The target is iron-regulated protein A (IrpA) from Synechococcus elongatus.

Target sequence: LITNQTIQGFVDQVVVPSYVSVAAGATQLEQALQTYQQAPTAANLEAARQAWRVARDRWEQTECFAFGPADSEGFDGAMDTWPIDRQGLKTAAAQPVEQREDSRKGFHAIEELLFAATEPTLSDRQHLVILATDLTKQAQGLVTRWQQASDQPAYRSVLLSAGSTDSAYPTLNAAGTEIVQGLVDSLSEVASEKIGGPLETQEPDRFESFVSRNTLSDLRNNWTGAWNVYRGQRSDGVAAGSLQQRLQQQHPVIAQQLDQQFATARQALWAIPEPIETNLASPRGKVAVLTAQTAIAAVSDTLERQVLPLVQ

Starting nanobody, numbered sequentially along the chain: EVQLVESGGGLVQPGGSLRLSCAASGFTFSYYAMGWFRQAPGQEREFVALISRYGGSTDYSDSAKGRFTISRDNAKNTVYLQMNSLKPEDTGVYFCAAKRGYKYYPTPASYDYWGQGTQVTVSS

Backbone model:
């Protein structure tokens, strides 16, 4: 099922461009926060908030491939730890950011200072620039770890050398398992935790991006990231050698089922009334959220039960 | 065929230390975040510590922070909990748990696989 072309397309058409896009978004957020600090107008605040949403969108499309350096070298923790330590965040401004616990930096620390009040204070504006500079450094570091060798090989090279004795992936199927497992895990987590937790407890502040009301965008971007991996590219169409194309050729019944399930999940996610955080309590909102939860779980279940065995 | 087998529990005096181990088999260990939970008689299971798939991120309950250390060795398919400065309130059955995915949650319902537990008793 998995070929060298499959792995190369995944890395070069999806993963690397996605991390480059995150780093560009983080840079734009940093610049918007620098401008807001220097000229704290309502327009500059809105531009900074929008830049955060854009960077967040790009980051959330990377969740299904957050394996390797994103975990082992602490990038995911530094960028995306939630919940944050709200009380400690206020006192952390004097502490060098690289010495802080992950709960006092990253996307959600920026979210708290930028969105929780009507308007950030002078101290908050100074702190936001420090946090965004670190976010940019982490996002650029992750790109570097995928593209450039140092005392560790570039992770691109680790995946592209799958099947050699020098790779962490001793076979093509080992690399394929990581790719398919990433899809399963991301989509299962959306259904069971990101939607399931707040839905079960009826506590809207259990949504990850409650403070900014950005959770529905996060979920839609998680779907988009998974869809891009499945298709082997970020643009419309089906990439040659992609998981989708290989399944269409070798297991057309499974491919047809997955294509329909992805489409059904997309339709259900985009039908949820915005913002999910305030609409969860209404009967219409609850039905829409349950429908999306079920549809996303179906994609994950098919990947796990029918596709994962084909690469193991 | 999935198994999580805890070991290293026992009776210890207050102020003492224990190291728990959990040996995993029947699944690809590096695809799972690992957690330790504990349960005192008549209580619900409570979160103790969590570690990400490759060990780059950890989290601890308030009662464990500063005293306990979670670690993992993916080559040995084993997760560990080093428990120092033990107190009588640490007494309970300690469970190893595995959750597939990139994020980890301190709720027991999130976990796919559970061990049978190992007893830790802190008593003078």
């Amino acid at each position: 099922l998995i070929t060298n072309q499959t792995i190369q397309g995944f890395v070069d058409q999806v993963v690397v461009p996605s991390y480059v896009s995150v780093a560009a978004g983080a840079t734009q957020l940093e610049q918007a926060l620098q401008t807001y600090q220097q000229a704290p107008t309502a327009a500059n605040l809105e531009a900074a908030r929008q830049a955060w949403r854009v960077a967040r969108d790009r980051w959330e499309q990377t969740e299904c491939f957050a394996f390797g350096p994103a975990d082992s070298e602490g990038f995911d923790g530094a960028m995306d730890t939630w919940p944050i330590d709200r009380q400690g965040l206020k006192t952390a401004a004097a502490q060098p950011v690289e010495q802080r616990e992950d709960s006092r930096k990253g996307f959600h620390a920026i979210e708290e200072l930028l969105f929780a009040a009507t308007e950030p204070t002078l101290s908050d504006r100074q702190h936001l620039v420090i946090l965004a500079t670190d976010l940019t450094k982490q996002a650029q570091g992750l790109v570097t770890r995928w593209q450039q060798a140092s005392d560790q090989p570039a992770y691109r090279s680790v995946l592209l050398s799958a099947g050699s004795t020098d790779s962490a992936y001793p076979t093509l199927n080992a690399a394929g398992t990581e790719i398919v497992q990433g899809l399963v895990d991301s989509l299962s987590e959306v259904a069971s935790e990101k939607i399931g937790g707040p839905l079960e407890t009826q506590e809207p502040d259990r949504f990850e991006s409650f403070v900014s009301r950005n959770t529905l965008s996060d979920l839609r971007n998680n779907w988009t990231g998974a869809w891009n991996v499945y298709r082997g590219q970020r643009s419309d169409g089906v990439a040659a050698g992609s998981l989708q194309q290989r399944l269409q050729q070798q297991h057309p019944v499974i491919a047809q089922q997955l294509d329909q399930q992805f489409a059904t999940a997309r339709q259900a996610l985009w039908a949820i009334p915005e913002p999910i955080e305030t609409n969860l309590a209404s009967p219409r909102g609850k039905v829409a959220v349950l429908t999306a939860q079920t549809a996303i779980a179906a994609v994950s279940d098919t990947l796990e039960r029918q596709v994962l065995p084909l690469v193991q | 065929e999935v198994q999580l087998v805890e070991s290293g529990g026992g009776l210890v005096q207050p102020g003492g230390s224990l190291r728990l181990s959990c040996a995993a088999s029947g699944f690809t260990f590096s695809y799972y975040a690992m957690g330790w939970f504990r349960q005192a008689p008549g209580q619900e299971r409570e979160f103790v510590a969590l570690i990400s798939r490759y060990g780059g991120s950890t989290d601890y309950s308030d009662s464990a922070k500063g005293r306990f250390t979670i670690s993992r060795d993916n080559a040995k398919n084993t997760v560990y909990l080093q428990m120092n400065s033990l107190k009588p309130e640490d007494t309970g059955v300690y469970f190893c748990a595995a959750k597939r995915g990139y994020k980890y949650y301190p709720t027991p319902a999130s976990y796919d696989y559970w061990g049978q537990g190992t007893q830790v008793t802190v008593s003078s």

Every structure and binding outcome described here is computed rather than measured.

## Variant 1: Y54S/Y104W

The interaction made by the Y54S/Y104W variant is predicted to keep about the strength of the starting design. In the binder's CDR2, Y54 rests against target F67, D71 and S72, and its backbone donates a hydrogen bond to D71. Serine keeps that bond and gives up the contact with F67, while its small hydroxyl group forms new hydrogen bonds to D71 and the backbone of S72. Nearby, binder R53 and G56 lose their backbone bonds to D71, so gains and losses may cancel.

Position 104, in CDR3, has no lasting contact with the target as either tyrosine or tryptophan. The starting sequence remains the working design, the one on which the next edits are made.

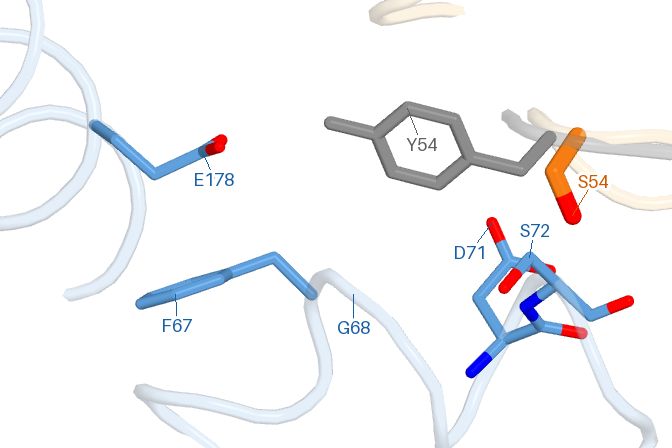
Y54S beside target F67, D71, S72 and E178, with the old side chain in gray, the new one in orange and target residues in blue. Only one of the repeated predictions is pictured each time, with dashes for its possible hydrogen bonds; a bond that most other predictions lack is treated as absent in the text.

## Variant 2: S57K/T107E

It seems from the predictions that S57K/T107E, when placed in the working design, is highly unfavorable to binding. Beforehand, S57 in CDR2 only grazes target D71 and D102, and T107 in CDR3 has no steady partner. The variant cannot be placed on the target with confidence, so there are no reliable new contacts to explain the loss. Both edits introduce a charge, but neither can be singled out, and both are dropped.

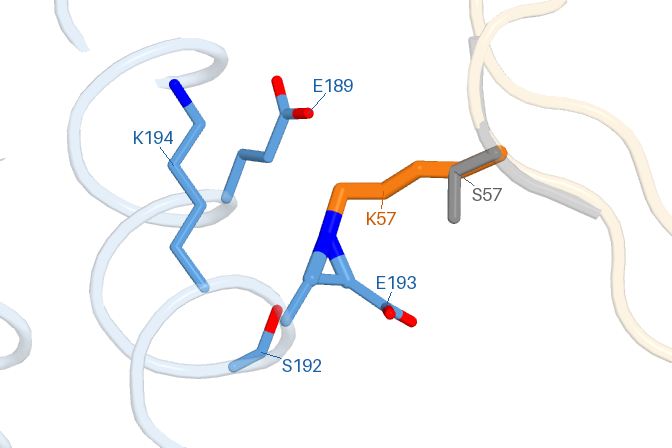
S57K, with the old binder laid onto the new pose and target E189, S192, E193 and K194 drawn.

## Variant 3: Y54S/T107Y

If Y54S/T107Y is tested, it is expected to come out far ahead of the working design. Where threonine made no steady contact, binder Y107 now lies against target W82, P83 and R206. An aromatic ring suits such a patch, since it offers a broad face to tryptophan, proline and the flat end of arginine. Binder S54 makes much the same exchange as in variant 1, and binder S57 gains a hydrogen bond to target D102.

Because Y54S brought no gain in variant 1, the new packing at 107 is the likelier cause, although it is not tested alone. Both edits enter the working design.

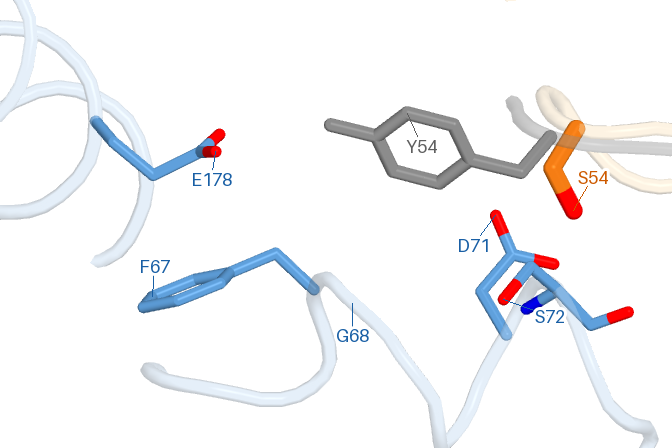
Y54S among target F67, G68, D71, S72 and E178.

## Variant 4: S54Y/Y107W

The modelled interaction of the S54Y/Y107W variant is about as strong as that of the working design. Binder W107 covers the same target residues as tyrosine, namely W82, P83 and R206, which suggests that either ring serves this patch. Tyrosine at 54 gives up the serine's side-chain hydrogen bonds and leans on target D71 and S72, while binder R53 and G56 recover their backbone bonds to D71. Neither edit is kept.

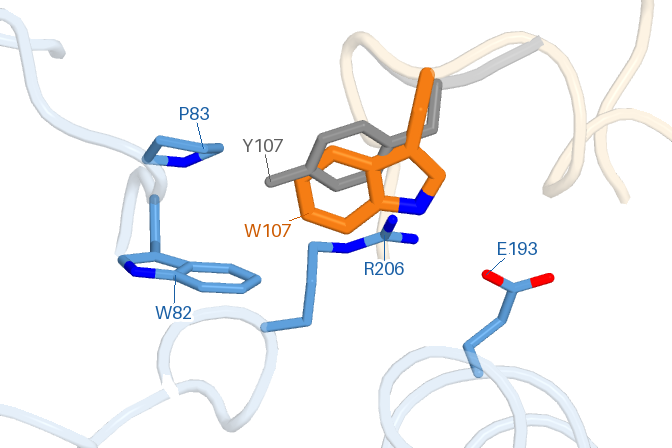
Y107W with target W82, P83, E193 and R206.

## Variant 5: S30D/S54R

Placed in the working design, S30D/S54R seems inconsequential for predicted binding. Position 30, in CDR1, does not engage the target before or after the edit. Binder R54 keeps the backbone bond to target D71 and reaches E178 to form a salt bridge, but the serine's side-chain hydrogen bonds disappear, as does a salt bridge from binder K103 to target D76. A new charge pair need not be a net gain, even on an acidic surface. The working design stays as it is.

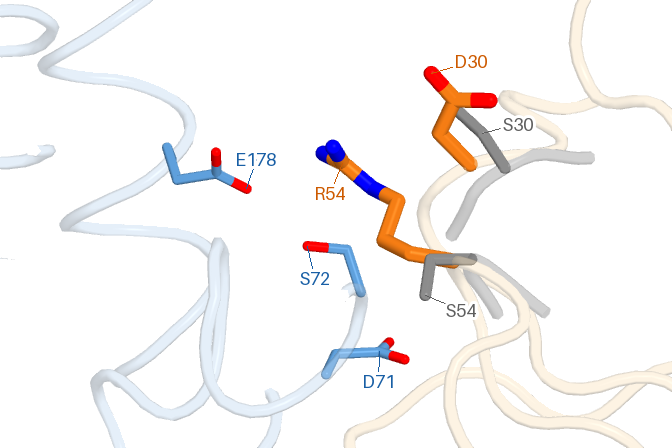
S54R and S30D, shown with target D71, S72 and E178.

## Variant 6: S30D/S54Y/A109S/Y113H

If S30D/S54Y/A109S/Y113H is tested, it is predicted to finish level with the working design. Binder positions 30 and 113 have no stable contact in either form, and Y54 restores the CDR2 arrangement seen in variant 4. In CDR3, A109 only brushes target E193, and serine extends this faint contact to E200 and R206. The four edits thus add little to the interface, and none is carried forward.

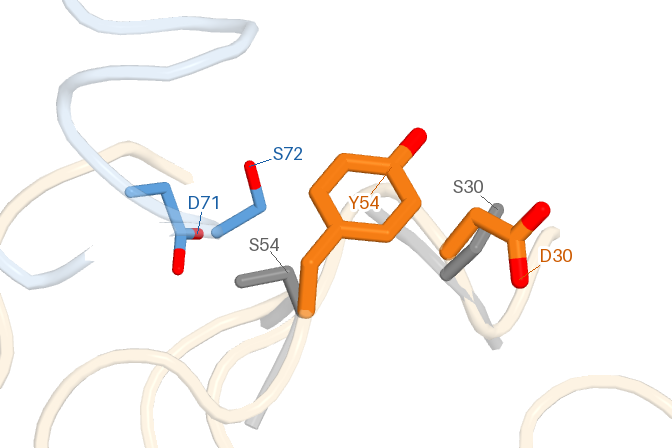
S54Y and S30D, shown with target D71 and S72.

## Variant 7: S54Y/Y107W/A109S

The computed interaction of the S54Y/Y107W/A109S variant gains a little strength over the working design. Binder Y54 again sits against target D71 and S72, and W107 occupies the patch formed by target W82, P83 and R206. Binder S109 lightly touches target E193 and R206, while binder Y102 picks up a contact with target E63.

Only A109S separates this variant from variant 4, so the serine may help in this setting. Its contacts are too faint to explain much, however, and it brought no evident benefit in variant 6. All three edits are adopted, giving a working design with Y54, W107 and S109.

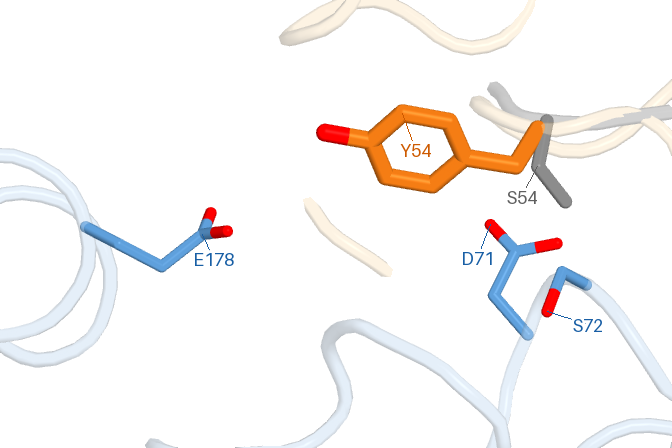
S54Y next to target D71, S72 and E178.

## Variant 8: Y54S/W107Y

Y54S/W107Y appears to make little difference to predicted binding when placed in the working design. Binder S54 once more bonds to target D71 and S72 as the backbone bonds from binder R53 and G56 fall away. Y107 holds on to target W82 and R206 but loses P83, and binder S109 gains a hydrogen bond to target E200. These small shifts plausibly offset each other, and the working design is unchanged.

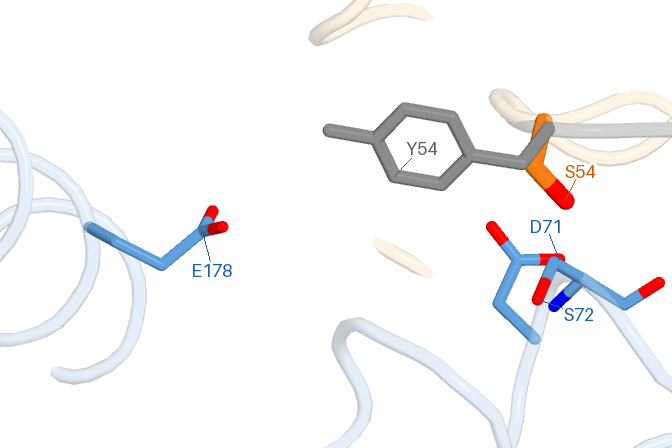
Y54S next to target D71, S72 and E178.

## Variant 9: S30D/Y54R/S109A

In a test, S30D/Y54R/S109A is expected to come out even with the working design. Binder R54 forms its salt bridge with target E178 again, and D30 still finds no partner. Alanine at 109 loses the serine's light contacts. Elsewhere in CDR3, Y102 gains hydrogen bonds to target C64 and E189, while binder Y105 and S110 lose theirs to E189 and E193, respectively. The contacts are redistributed without evident benefit, and the edits are set aside.

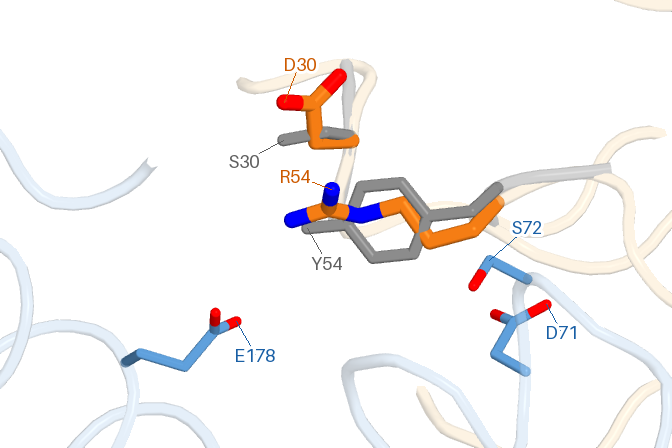
Y54R and S30D, shown with target D71, S72 and E178.

## Variant 10: Y102V/W107M

The interaction made by the Y102V/W107M variant is predicted to lose a great deal of strength against the working design. In CDR3, Y102 fits against target E63, C64, A66, F67 and G182. The much shorter valine retains only E63 from this group, although its backbone bonds to target E189. Methionine at 107 still meets target W82 and P83 but no longer R206, and binder K99 loses its salt bridge to E189.

Removing two aromatic rings probably costs too much close packing. The contact loss is more extensive at 102, but the edits come together, so their shares are unknown. Both are discarded.

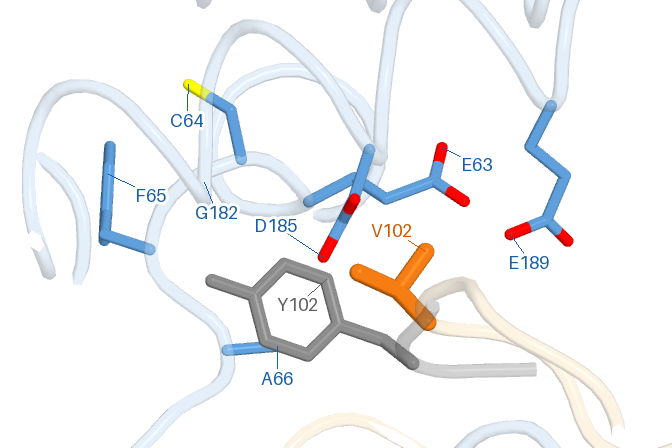
Y102V with target E63, C64, A66, G182, D185 and E189.

## Variant 11: Y54S

On its own in the working design, Y54S seems neutral for modelled binding. This variant isolates the exchange seen earlier. Serine bonds to target D71 and S72 through its hydroxyl group, whereas tyrosine lies against them and is accompanied by backbone bonds from binder R53 and G56. The backbone bond from position 54 to D71 persists with serine, tyrosine and arginine alike, which may explain why the side chain matters so little. The working design keeps Y54.

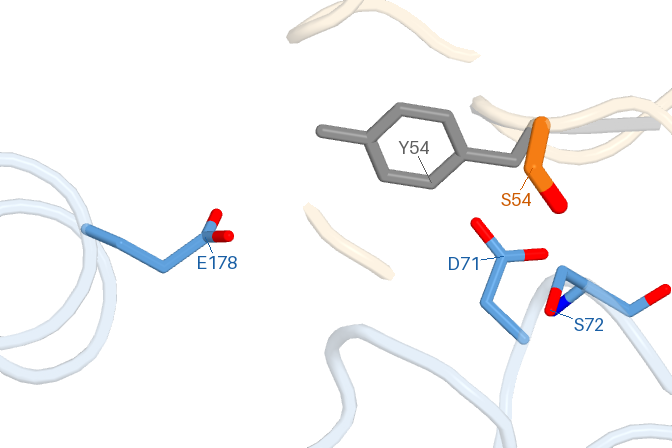
Y54S with target D71, S72 and E178.

## Variant 12: Y31W/Y54S

If Y31W/Y54S is tested, the prediction is that it comes out slightly ahead of the working design. There, Y31 in CDR1 contacts only target Q181, whereas the larger tryptophan spans both T177 and Q181, about one helical turn apart. Binder S54 makes its usual hydrogen bonds.

Since Y54S alone is neutral in the same background, the small gain can be attributed to Y31W, probably because its wider ring covers more of the helix. Both edits join the working design.

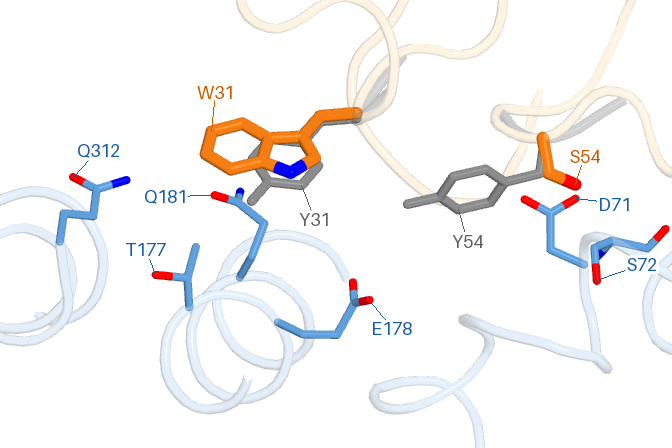
Y54S and Y31W with target D71, S72, T177, E178 and Q181.

## Variant 13: Y105K

The predicted interaction of the Y105K variant is far weaker than that of the working design. In CDR3, Y105 lies across target W82, E189 and E193 and forms a hydrogen bond to E189. Lysine might look like a good match for two glutamates, yet it pairs with neither and touches only W82. Salt bridges also vanish elsewhere, between binder K65 and target D85, binder K99 and target E189, and binder R100 and target E304.

The tyrosine may therefore both fill its own site and help seat the binder, a job that a flexible charged chain does poorly. The working design retains Y105.

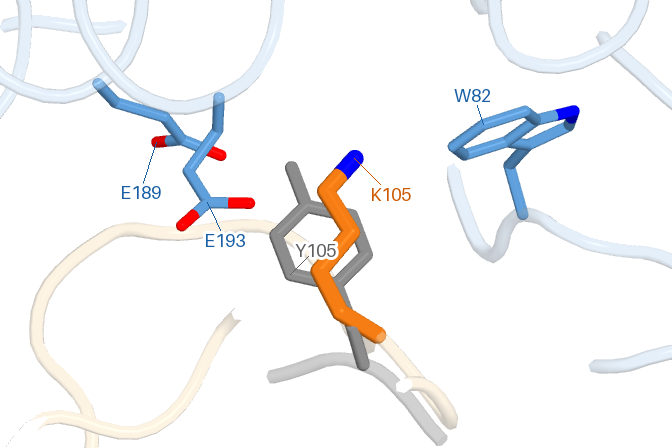
Y105K with target W82, E189 and E193.

## Variant 14: S109A

It seems that S109A, when placed in the working design, is inconsequential for computed binding. Binder S109 only skims target E200, and alanine makes no steady contact. This single edit suggests that any benefit of the serine in variant 7 is small or depends on its surroundings. The edit is not adopted.

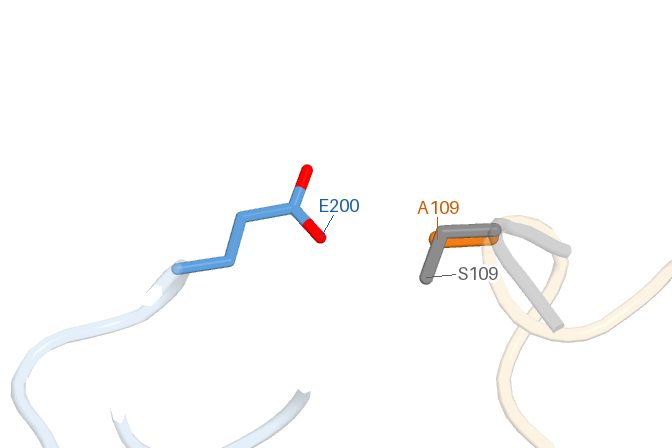
S109A near target E200.

## The final design and what the target favors

The best design overall is variant 12, which carries Y31W/Y54S/T107W/A109S relative to the start. It is predicted to bind far better than the starting nanobody, and its interface is modelled with confidence.

Final sequence: EVQLVESGGGLVQPGGSLRLSCAASGFTFSWYAMGWFRQAPGQEREFVALISRSGGSTDYSDSAKGRFTISRDNAKNTVYLQMNSLKPEDTGVYFCAAKRGYKYYPWPSSYDYWGQGTQVTVSS

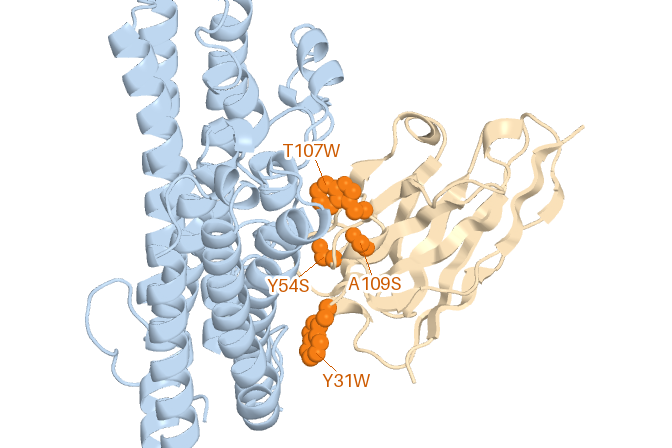
The whole final complex, with the target in pale blue, the binder in pale orange and side chains that differ from the start as orange spheres.

Although this face of IrpA is rich in acidic residues, the predictions favor a binder whose CDR3 presents aromatic rings. Tyrosine or tryptophan at 107 covers target W82, P83 and R206, and the arrival of a ring there accompanies the largest gain. Tyrosine at 105 supplies both packing and a hydrogen bond at target E189, and tyrosine at 102 fills the site around target C64, A66, F67 and G182. In CDR1, tryptophan at 31 adds a slight advantage.

Polar contacts surround these rings. Binder R53, K65, K99, R100 and K103 form salt bridges with target carboxylates, and binder S52 and S110 form hydrogen bonds to target D71 and E193, though none of these positions is tested by an edit. Position 54 accepts serine, tyrosine or arginine, each keeping the backbone bond to D71, and the edits tried at 30, 104, 109 and 113 appear to matter little.

The predictions disfavor lysine at 105, the joint replacement of the rings at 102 and 107 with smaller aliphatic side chains, and the S57K/T107E pair. They favor keeping the existing salt bridges and extending aromatic packing over adding positive charge simply because the target is acidic.